Designing a minibinder against an archaeal SUI1 homolog

The target is the protein translation factor SUI1 homolog from Archaea.

Target sequence: MSVEILDSILKGVFKEQQVIKIRVEKRKGHRDVTIITGFDTKDPELRKIVSELKSKLACGGTIKDDHVELQGDHRHKVKEFLIAKGFSESNILVE

Starting binder: SLSVRTVNRIIDRQARKVYRRGRRRYGRRLLRRFNRFIDRFIRRLKRRVRENGTDVDDPNETPEELREQRRQAARKIGKTLRKMARQWAAIQ

Predicted starting complex, target first:
């Protein structure tokens, strides 16, 4: 087994088991914010994922200490995006 | 390229580090859930390794090349296990 194949296996199993929670929070002025938890916010791969999400959804957003915030209610679009990236649908919890 | 046996040995070594960290961090109820979560990841990982590997190391590689591959495997497995542990903690 090559190290490259091992790395691919690791990434696949990781995404298959990772639990992600997606909820909406009301902010001042009745603005919605999508809150995503379950990512390691110190992982540089998260910055790439969030950048792609912001571009695809044409919204602002930021990575906080323990979650990701996106402007607006994007719960279902985020779930669909994460499924397309290889995350398990059964482990993506929309609240 | 590394054998299934070699990769499994590395997985076990890296897993022991993660279980030990969990014992230091969590109480009984939460530790039981943490251990089950890590156990499931390890079982899935070993299944995929078995499906994609062979029983012996590549005989055409030098000992130095195999040592470097073992080091790289250990780093990748350890990094992924630590990521799993951190993300599990973030969901609790």
């Amino acid at each position: 087994m090559s190290v490259e194949i091992l790395d691919s296996i690791l990434k696949g199993v990781f995404k298959e088991q990772q639990v992600i929670k997606i909820r909406v929070e009301k902010r001042k002025g009745h603005r919605d914010v999508t809150i995503i938890t379950g990512f390691d916010t110190k992982d540089p791969e998260l910055r790439k994922i969030v950048s792609e999400l912001k571009s695809k959804l044409a919204c602002g957003g930021t990575i906080k200490d323990d979650h990701v915030e996106l402007q607006g209610d994007h719960r279902h679009k985020v779930k669909e995006f994460l499924i397309a990236k290889g995350f398990s649908e059964s482990n993506i919890l929309v609240e | 390229s590394l054998s299934v046996r070699t990769v499994n040995r590395i997985i076990d070594r890296q897993a022991r580090k993660v279980y030990r960290r969990g014992r230091r961090r969590y109480g009984r109820r939460l530790l039981r859930r943490f251990n089950r979560f890590i156990d499931r990841f390890i079982r899935r990982l070993k299944r995929r390794v078995r499906e994609n590997g062979t029983d012996v190391d590549d005989p055409n590689e030098t000992p130095e090349e195999l040592r470097e591959q073992r080091r790289q495997a250990a780093r990748k497995i350890g990094k992924t296990l630590r990521k799993m542990a951190r993300q599990w903690a973030a969901i609790q």

All structures and effects here are computed, not measured, with each effect coming from a comparison of predicted interfaces.

1. Problem: What do F37T and R40A do to the starting binder? Solution: The pair is computed to be neutral and is not kept. Both positions, in the binder's second helix, lose their packing against target Gln17, though Thr37 retains a backbone hydrogen bond to it. That packing seems dispensable.

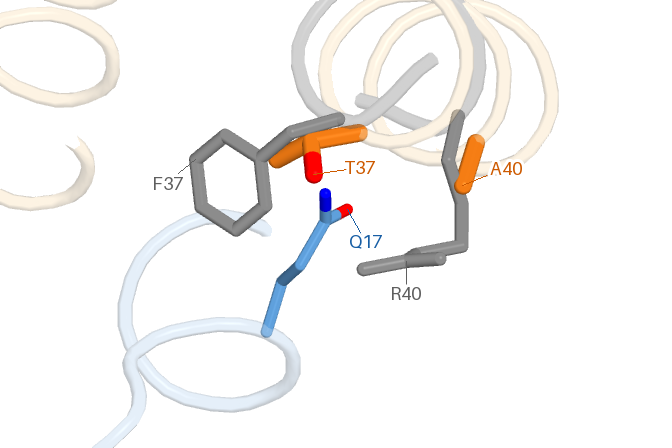
F37T and R40A beside target Gln17, with old side chains gray, new ones orange and target residues blue. In every panel, a dashed line is a polar contact in that particular model; only those that persist from model to model count as bonds in the text.

2. Problem: How do L2Y and A90G fare? Solution: They make no appreciable computed difference, so the start stands. In the binder's opening loop, the larger Tyr2 adds packing on target Ser2 and Val3, but binder Gln69 loses Val3, perhaps offsetting the gain. Position 90 has no lasting contact either way.

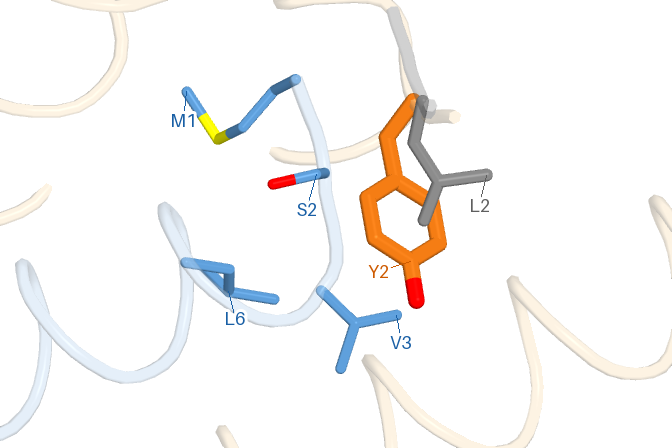
L2Y with target Met1, Ser2, Val3 and Leu6.

3. Problem: What follows from R33K, R48K and Q87N? Solution: This variant is computed to be favorable and becomes the best design so far. In the third helix, Gln87 only packed on target Gln18 and Gly38, whereas the shorter Asn87 hydrogen-bonds to the backbone of target Gly38 and Asp40. Lys48 gives up a salt bridge to target Glu16, which binder Arg44 takes over, and Lys33 lies outside the interface. The new hydrogen bonds are a plausible cause, though this variant cannot separate the swaps.

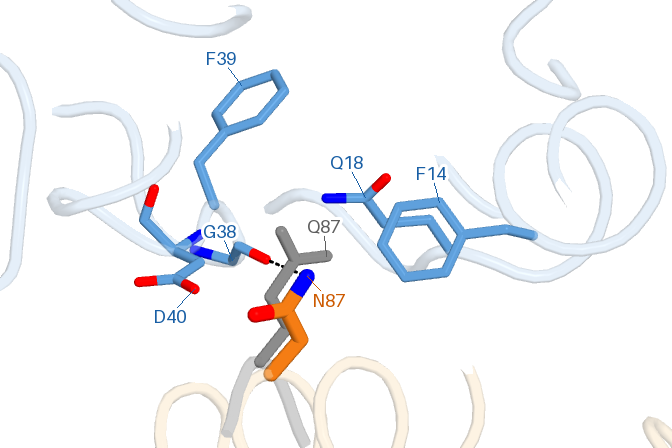
Q87N with target Phe14, Gln18, Gly38, Phe39 and Asp40.

4. Problem: What about L2Y together with M84L? Solution: The computed effect is neutral, and neither is kept. Tyr2 again spreads over the target's first residues while binder Gln69, now joined by Gln72, loses target Val3. Leu84 retains methionine's contact with target Phe14 but not Gln17.

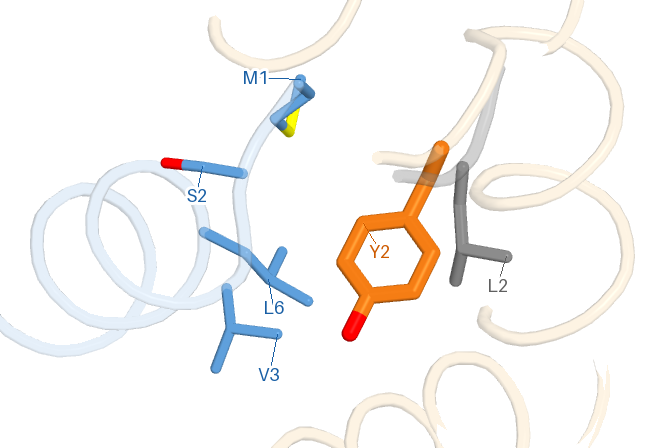
L2Y against target Met1, Ser2, Val3 and Leu6.

5. Problem: How does the binder respond to R44T and K83P? Solution: The swaps are computed to be unfavorable and are dropped. Thr44 exchanges a salt bridge with target Glu16 for a hydrogen bond to Gln17. Pro83 loses lysine's packing on target Phe14 and salt bridge to Asp43, and proline may also distort the third helix. Either swap could be responsible.

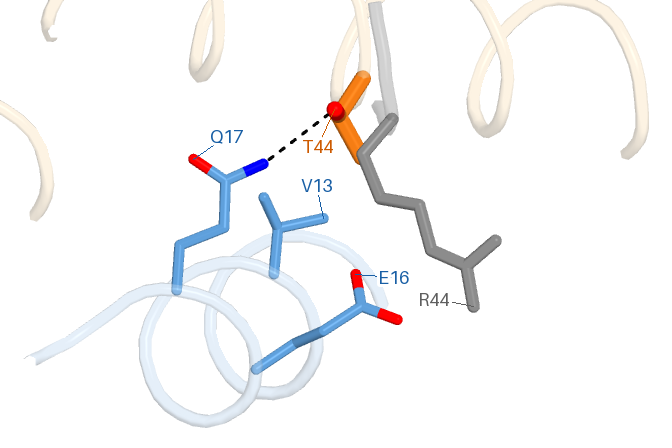
R44T with target Val13, Glu16 and Gln17.

6. Problem: What does M84I do alone? Solution: It is computed to be favorable and is carried forward. Ile84 stays on target Phe14 and trades Gln17 for Gln18, while binder Asn87 gains a hydrogen bond to Gln18 and Ile91 reaches target Ile20. Isoleucine branches closer to the backbone than leucine and is stiffer than methionine, which may seat this end of the helix better.

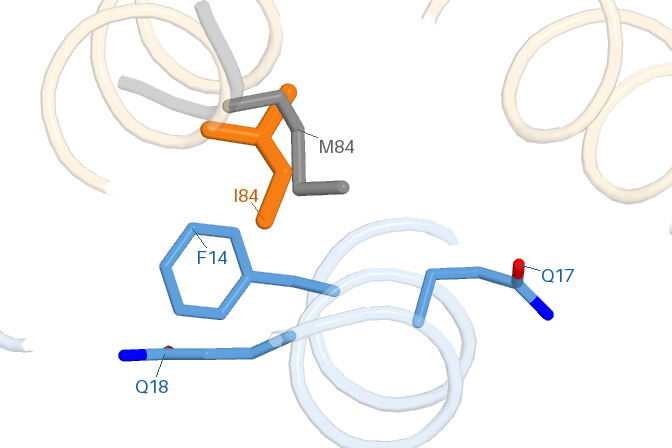
M84I with target Phe14, Gln17 and Gln18.

7. Problem: What is the effect of F37A, R44Q and Q72N? Solution: Together they are computed to be unfavorable and are set aside. Position 37 had little contact to lose, and Asn72 still meets target Val3. Uncharged Gln44 keeps target Val13 but loses the Glu16 salt bridge, a possible cause, although binder Phe41, Lys48 and Ile84 also shed contacts.

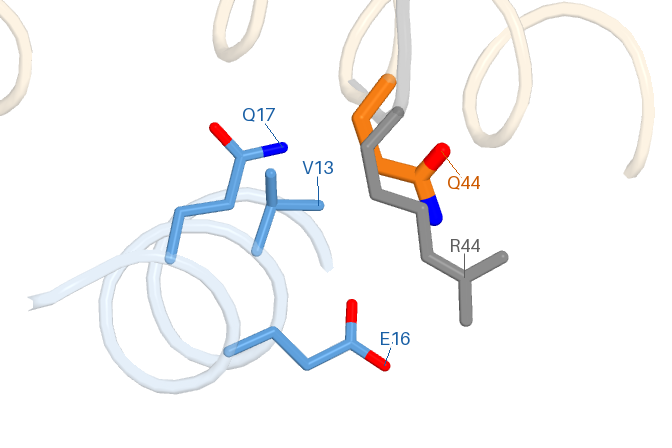
R44Q with target Val13, Glu16 and Gln17.

8. Problem: How do R44T, Q72R and N87D turn out? Solution: The variant is computed to be strongly unfavorable and is discarded. Arg72 gains a salt bridge to target Glu4, while Thr44 loses the one to Glu16. Asp87 still hydrogen-bonds to target Gln18, but no longer to the Asp40 backbone. Aspartate lacks asparagine's amide donor and brings negative charge near an acidic residue, which may explain part of the decline.

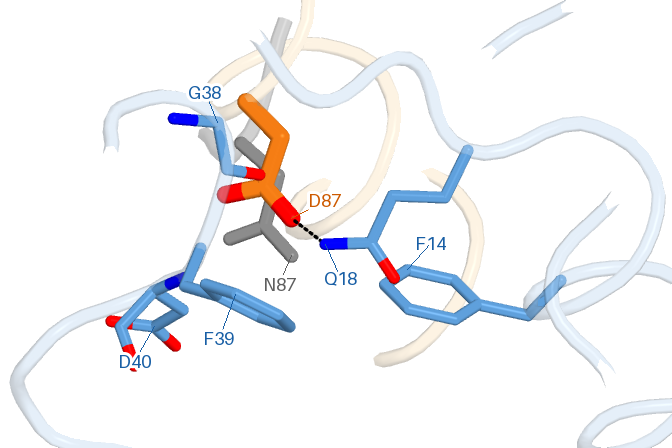
N87D with target Phe14, Gln18, Gly38, Phe39 and Asp40.

9. Problem: What happens with V7I and D55E? Solution: The pair is computed to be favorable, giving a new best design so far. In the first helix, Val7 only grazed target Met1 and Leu6, whereas isoleucine, one carbon larger, packs on Met1. Loop position 55 makes no stable contact, so the added hydrophobic packing is the likelier, though unproven, cause.

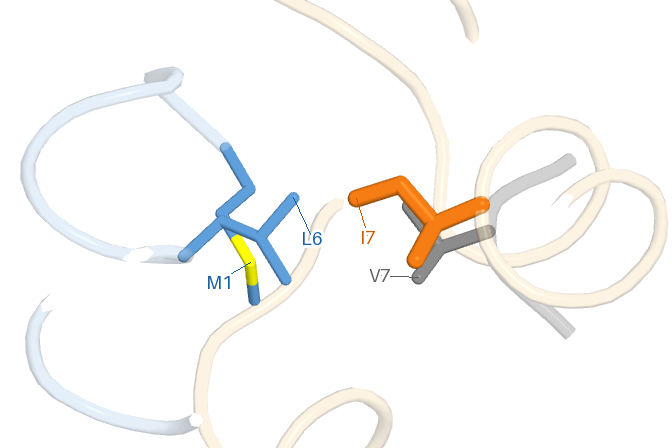
V7I with target Met1 and Leu6.

10. Problem: What does K48Y change? Solution: Its computed effect is neutral, so lysine stays. Tyr48 covers target Ile9 and Val13 as lysine did and adds a hydrogen bond to Glu16. An exposed bond like this may gain little because it competes with water.

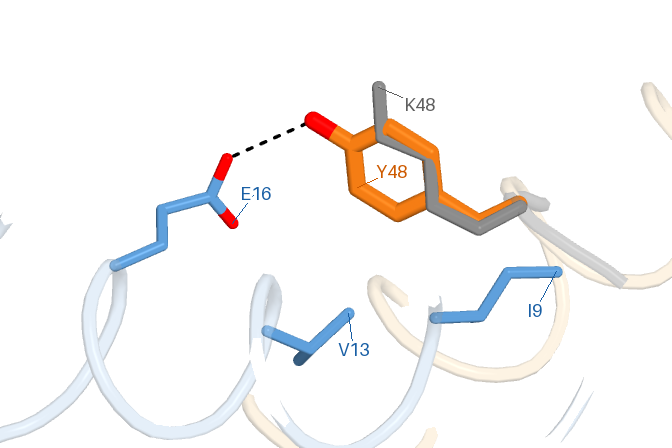
K48Y with target Ile9, Val13 and Glu16.

11. Problem: How does N87Q fare by itself? Solution: It is computed to be highly unfavorable, and asparagine is retained. Gln87 packs on target Gln18 and Gly38 but loses Phe39 and the hydrogen bonds to Gln18 and the Asp40 backbone. The amide is the same, so one extra methylene probably misplaces it. This supports a role for Q87N in the gain of variant 3.

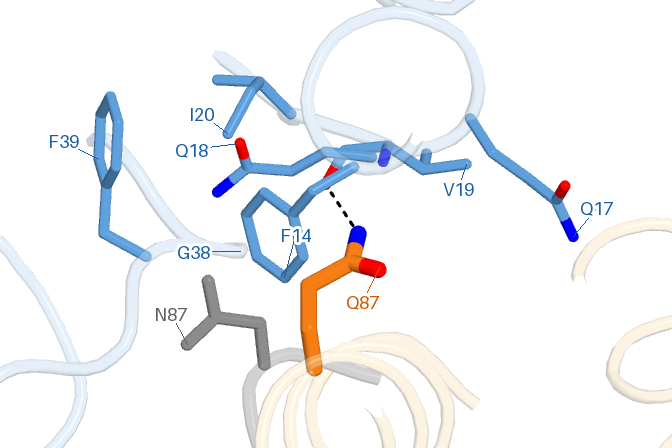
N87Q with target Phe14, Gln17, Gln18, Val19, Ile20, Gly38 and Phe39.

12. Problem: What results from R40I, L45P and Q72V? Solution: Computed to be severely unfavorable, these swaps are dropped. No reliable complex is predicted, so the new contacts are unknown. Leu45 had packed on target Leu10, and a proline there could both remove that packing and kink the second helix, making it the main suspect.

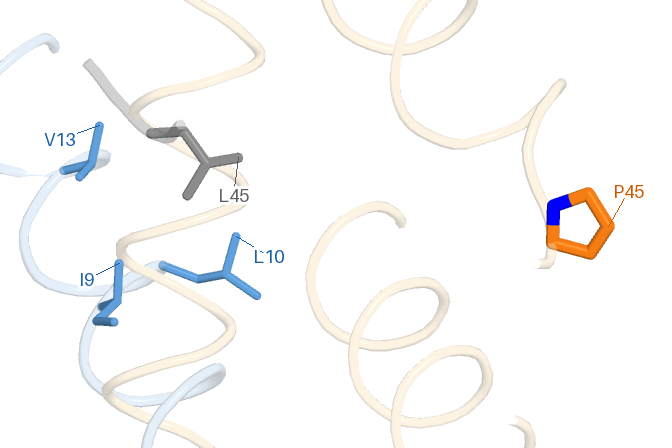
L45P, with the variant overlaid on the earlier design's pose, near target Ile9, Leu10 and Val13.

13. Problem: Where do F37M, R40N and Q72R lead? Solution: The combination is computed to be unfavorable and is not adopted. Met37 gains a backbone hydrogen bond to target Gln17, position 40 remains marginal, and Arg72 keeps target Val3 while adding a salt bridge to Glu4. These contacts do not account for the decline.

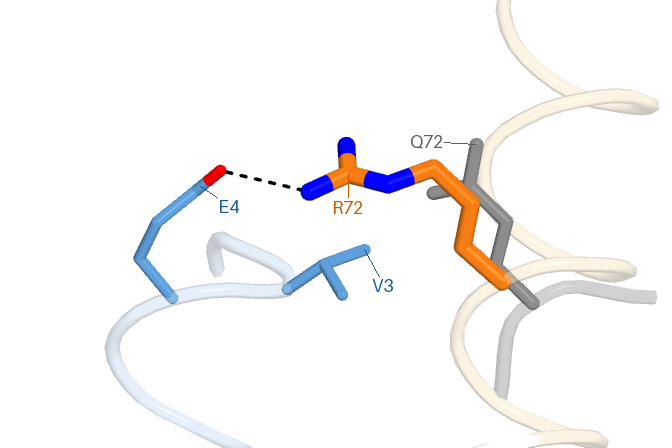
Q72R with target Val3 and Glu4.

14. Problem: What is the effect of K76N? Solution: The computed outcome is essentially unchanged, and lysine remains. The shorter Asn76 gives up packing on target Val3 and Asp7 and the salt bridge to Asp7, suggesting that these contribute little.

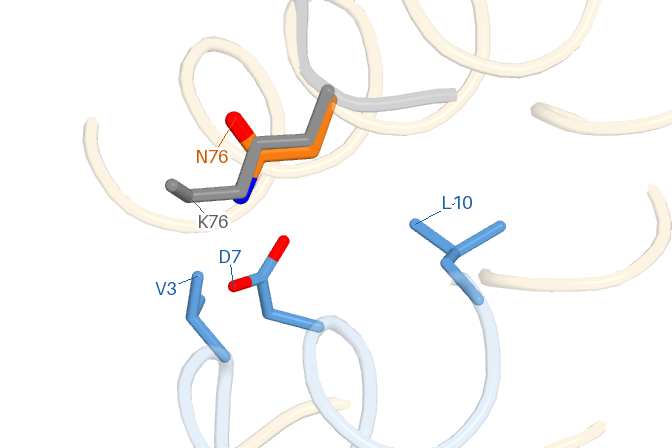
K76N with target Val3, Asp7 and Leu10.

15. Problem: And R86L? Solution: This swap is computed to be unfavorable, so arginine stays. Arg86 packs against target Asp40 and forms a salt bridge with it, while the shorter, uncharged leucine hardly reaches it. This charge pair appears to matter more than the one at binder position 76.

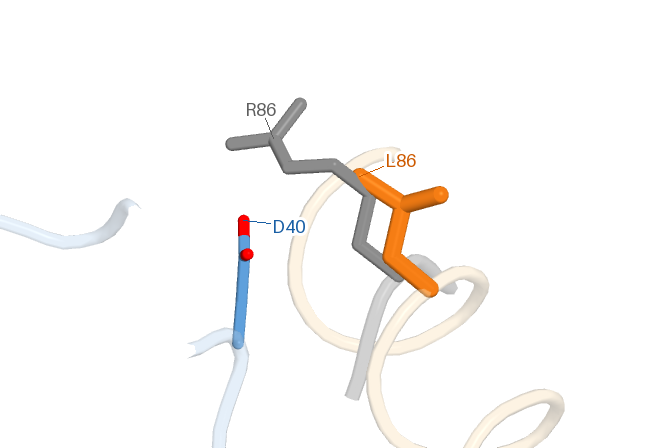
R86L with target Asp40.

16. Problem: What do F41K and N52E do? Solution: They are computed to be strongly unfavorable and are rejected. Phe41, in the second helix, covered target Val13, Phe14 and Gln17, but Lys41 reaches only Gln17, and binder Thr80 also loses Phe14. Glu52 meets target Ile9 as asparagine did, so losing the aromatic ring from a hydrophobic patch is the likelier cause.

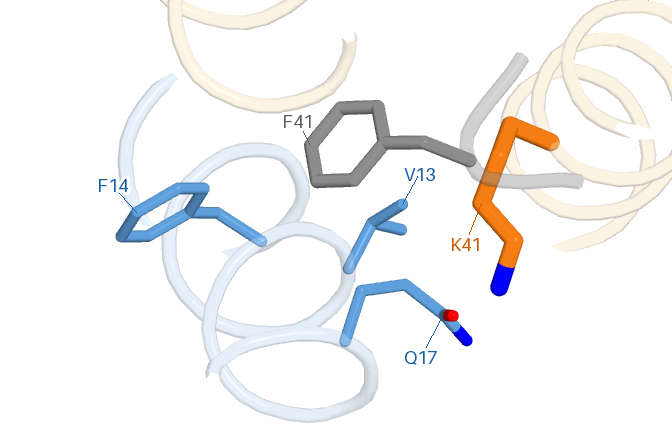
F41K with target Val13, Phe14 and Gln17.

17. Problem: How do S1A, F41L and N52L compare? Solution: The computed effect is strongly unfavorable, and none is kept. Ala1 loses serine's hydrogen bond to the target Met1 backbone, and Leu52 stays on target Ile9. Leu41, though hydrophobic, loses target Val13 and Phe14 just as lysine did, suggesting that the ring's size and shape matter.

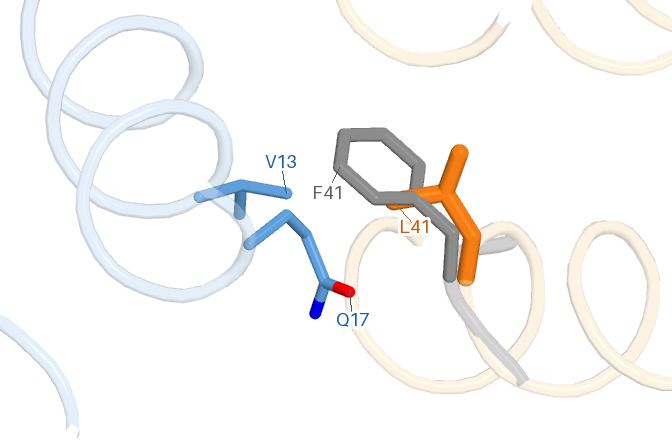
F41L, with the old binder overlaid on the new pose, near target Val13 and Gln17.

18. Problem: What comes of V18L, K76L and N87Q? Solution: This variant is computed to be strongly unfavorable and is discarded. Binder position 18 stays clear of the target, and Leu76 loses the salt bridge to target Asp7, as the tolerated asparagine did. Gln87 hydrogen-bonds to the target Gly38 backbone but loses the bonds to Gln18 and Asp40. Given variant 11, N87Q could explain the decline by itself.

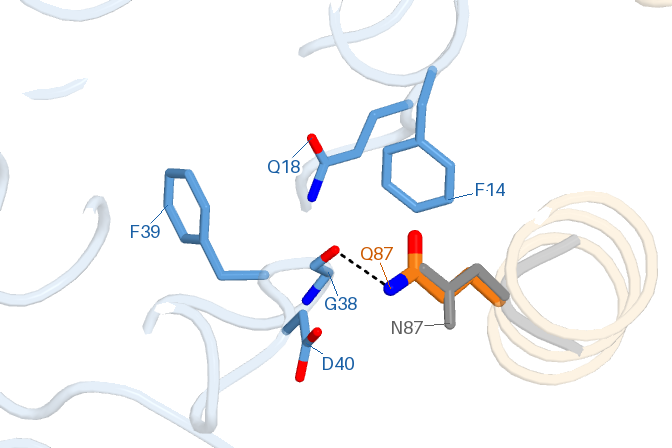
N87Q, with the old binder overlaid on the new pose, near target Phe14, Gln18, Gly38, Phe39 and Asp40.

The best design overall is variant 9, which carries V7I, R33K, R48K, D55E, M84I and Q87N. It is computed to be far more favorable than the start, with a confidently predicted interface.

Final binder: SLSVRTINRIIDRQARKVYRRGRRRYGRRLLRKFNRFIDRFIRRLKRKVRENGTEVDDPNETPEELREQRRQAARKIGKTLRKIARNWAAIQ

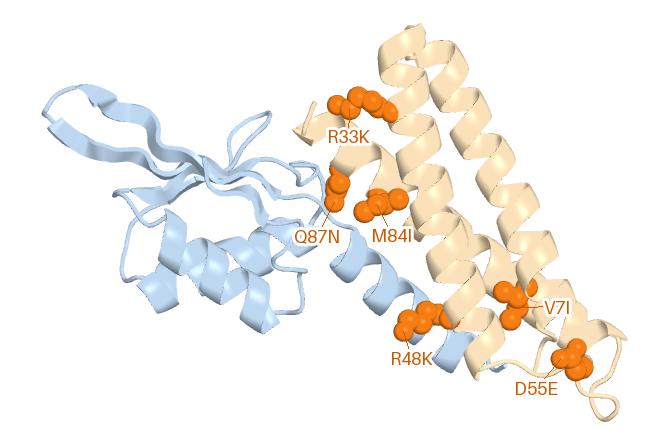
The final complex, with the target pale blue, the binder pale orange and side chains that differ from the start as orange spheres.

The predictions favor hydrophobic cover for the target's helical Leu6, Leu10, Val13 and Phe14, supplied by binder Phe41, Leu45, Ile77, Thr80 and Ile84. Position 41 appears to need a large ring, and 84 prefers isoleucine. Isoleucine also seems to suit binder position 7, against target Met1, while binder Ile91 rests on the target's strands.

Around target Gln18 and Gly38 to Asp40, the predictions favor a short, neutral amide at binder position 87 and a long, positive side chain at 86. They also lean toward keeping binder Arg44 and Lys83, though neither was changed alone. Binder positions 48 and 76 look more tolerant, and extra contacts from Tyr2, Tyr48 or Arg72 came with no computed gain. The predictions argue against glutamine at 87 and, from combined swaps only, against aspartate there, lysine or leucine at 41, and proline within the contacting helices.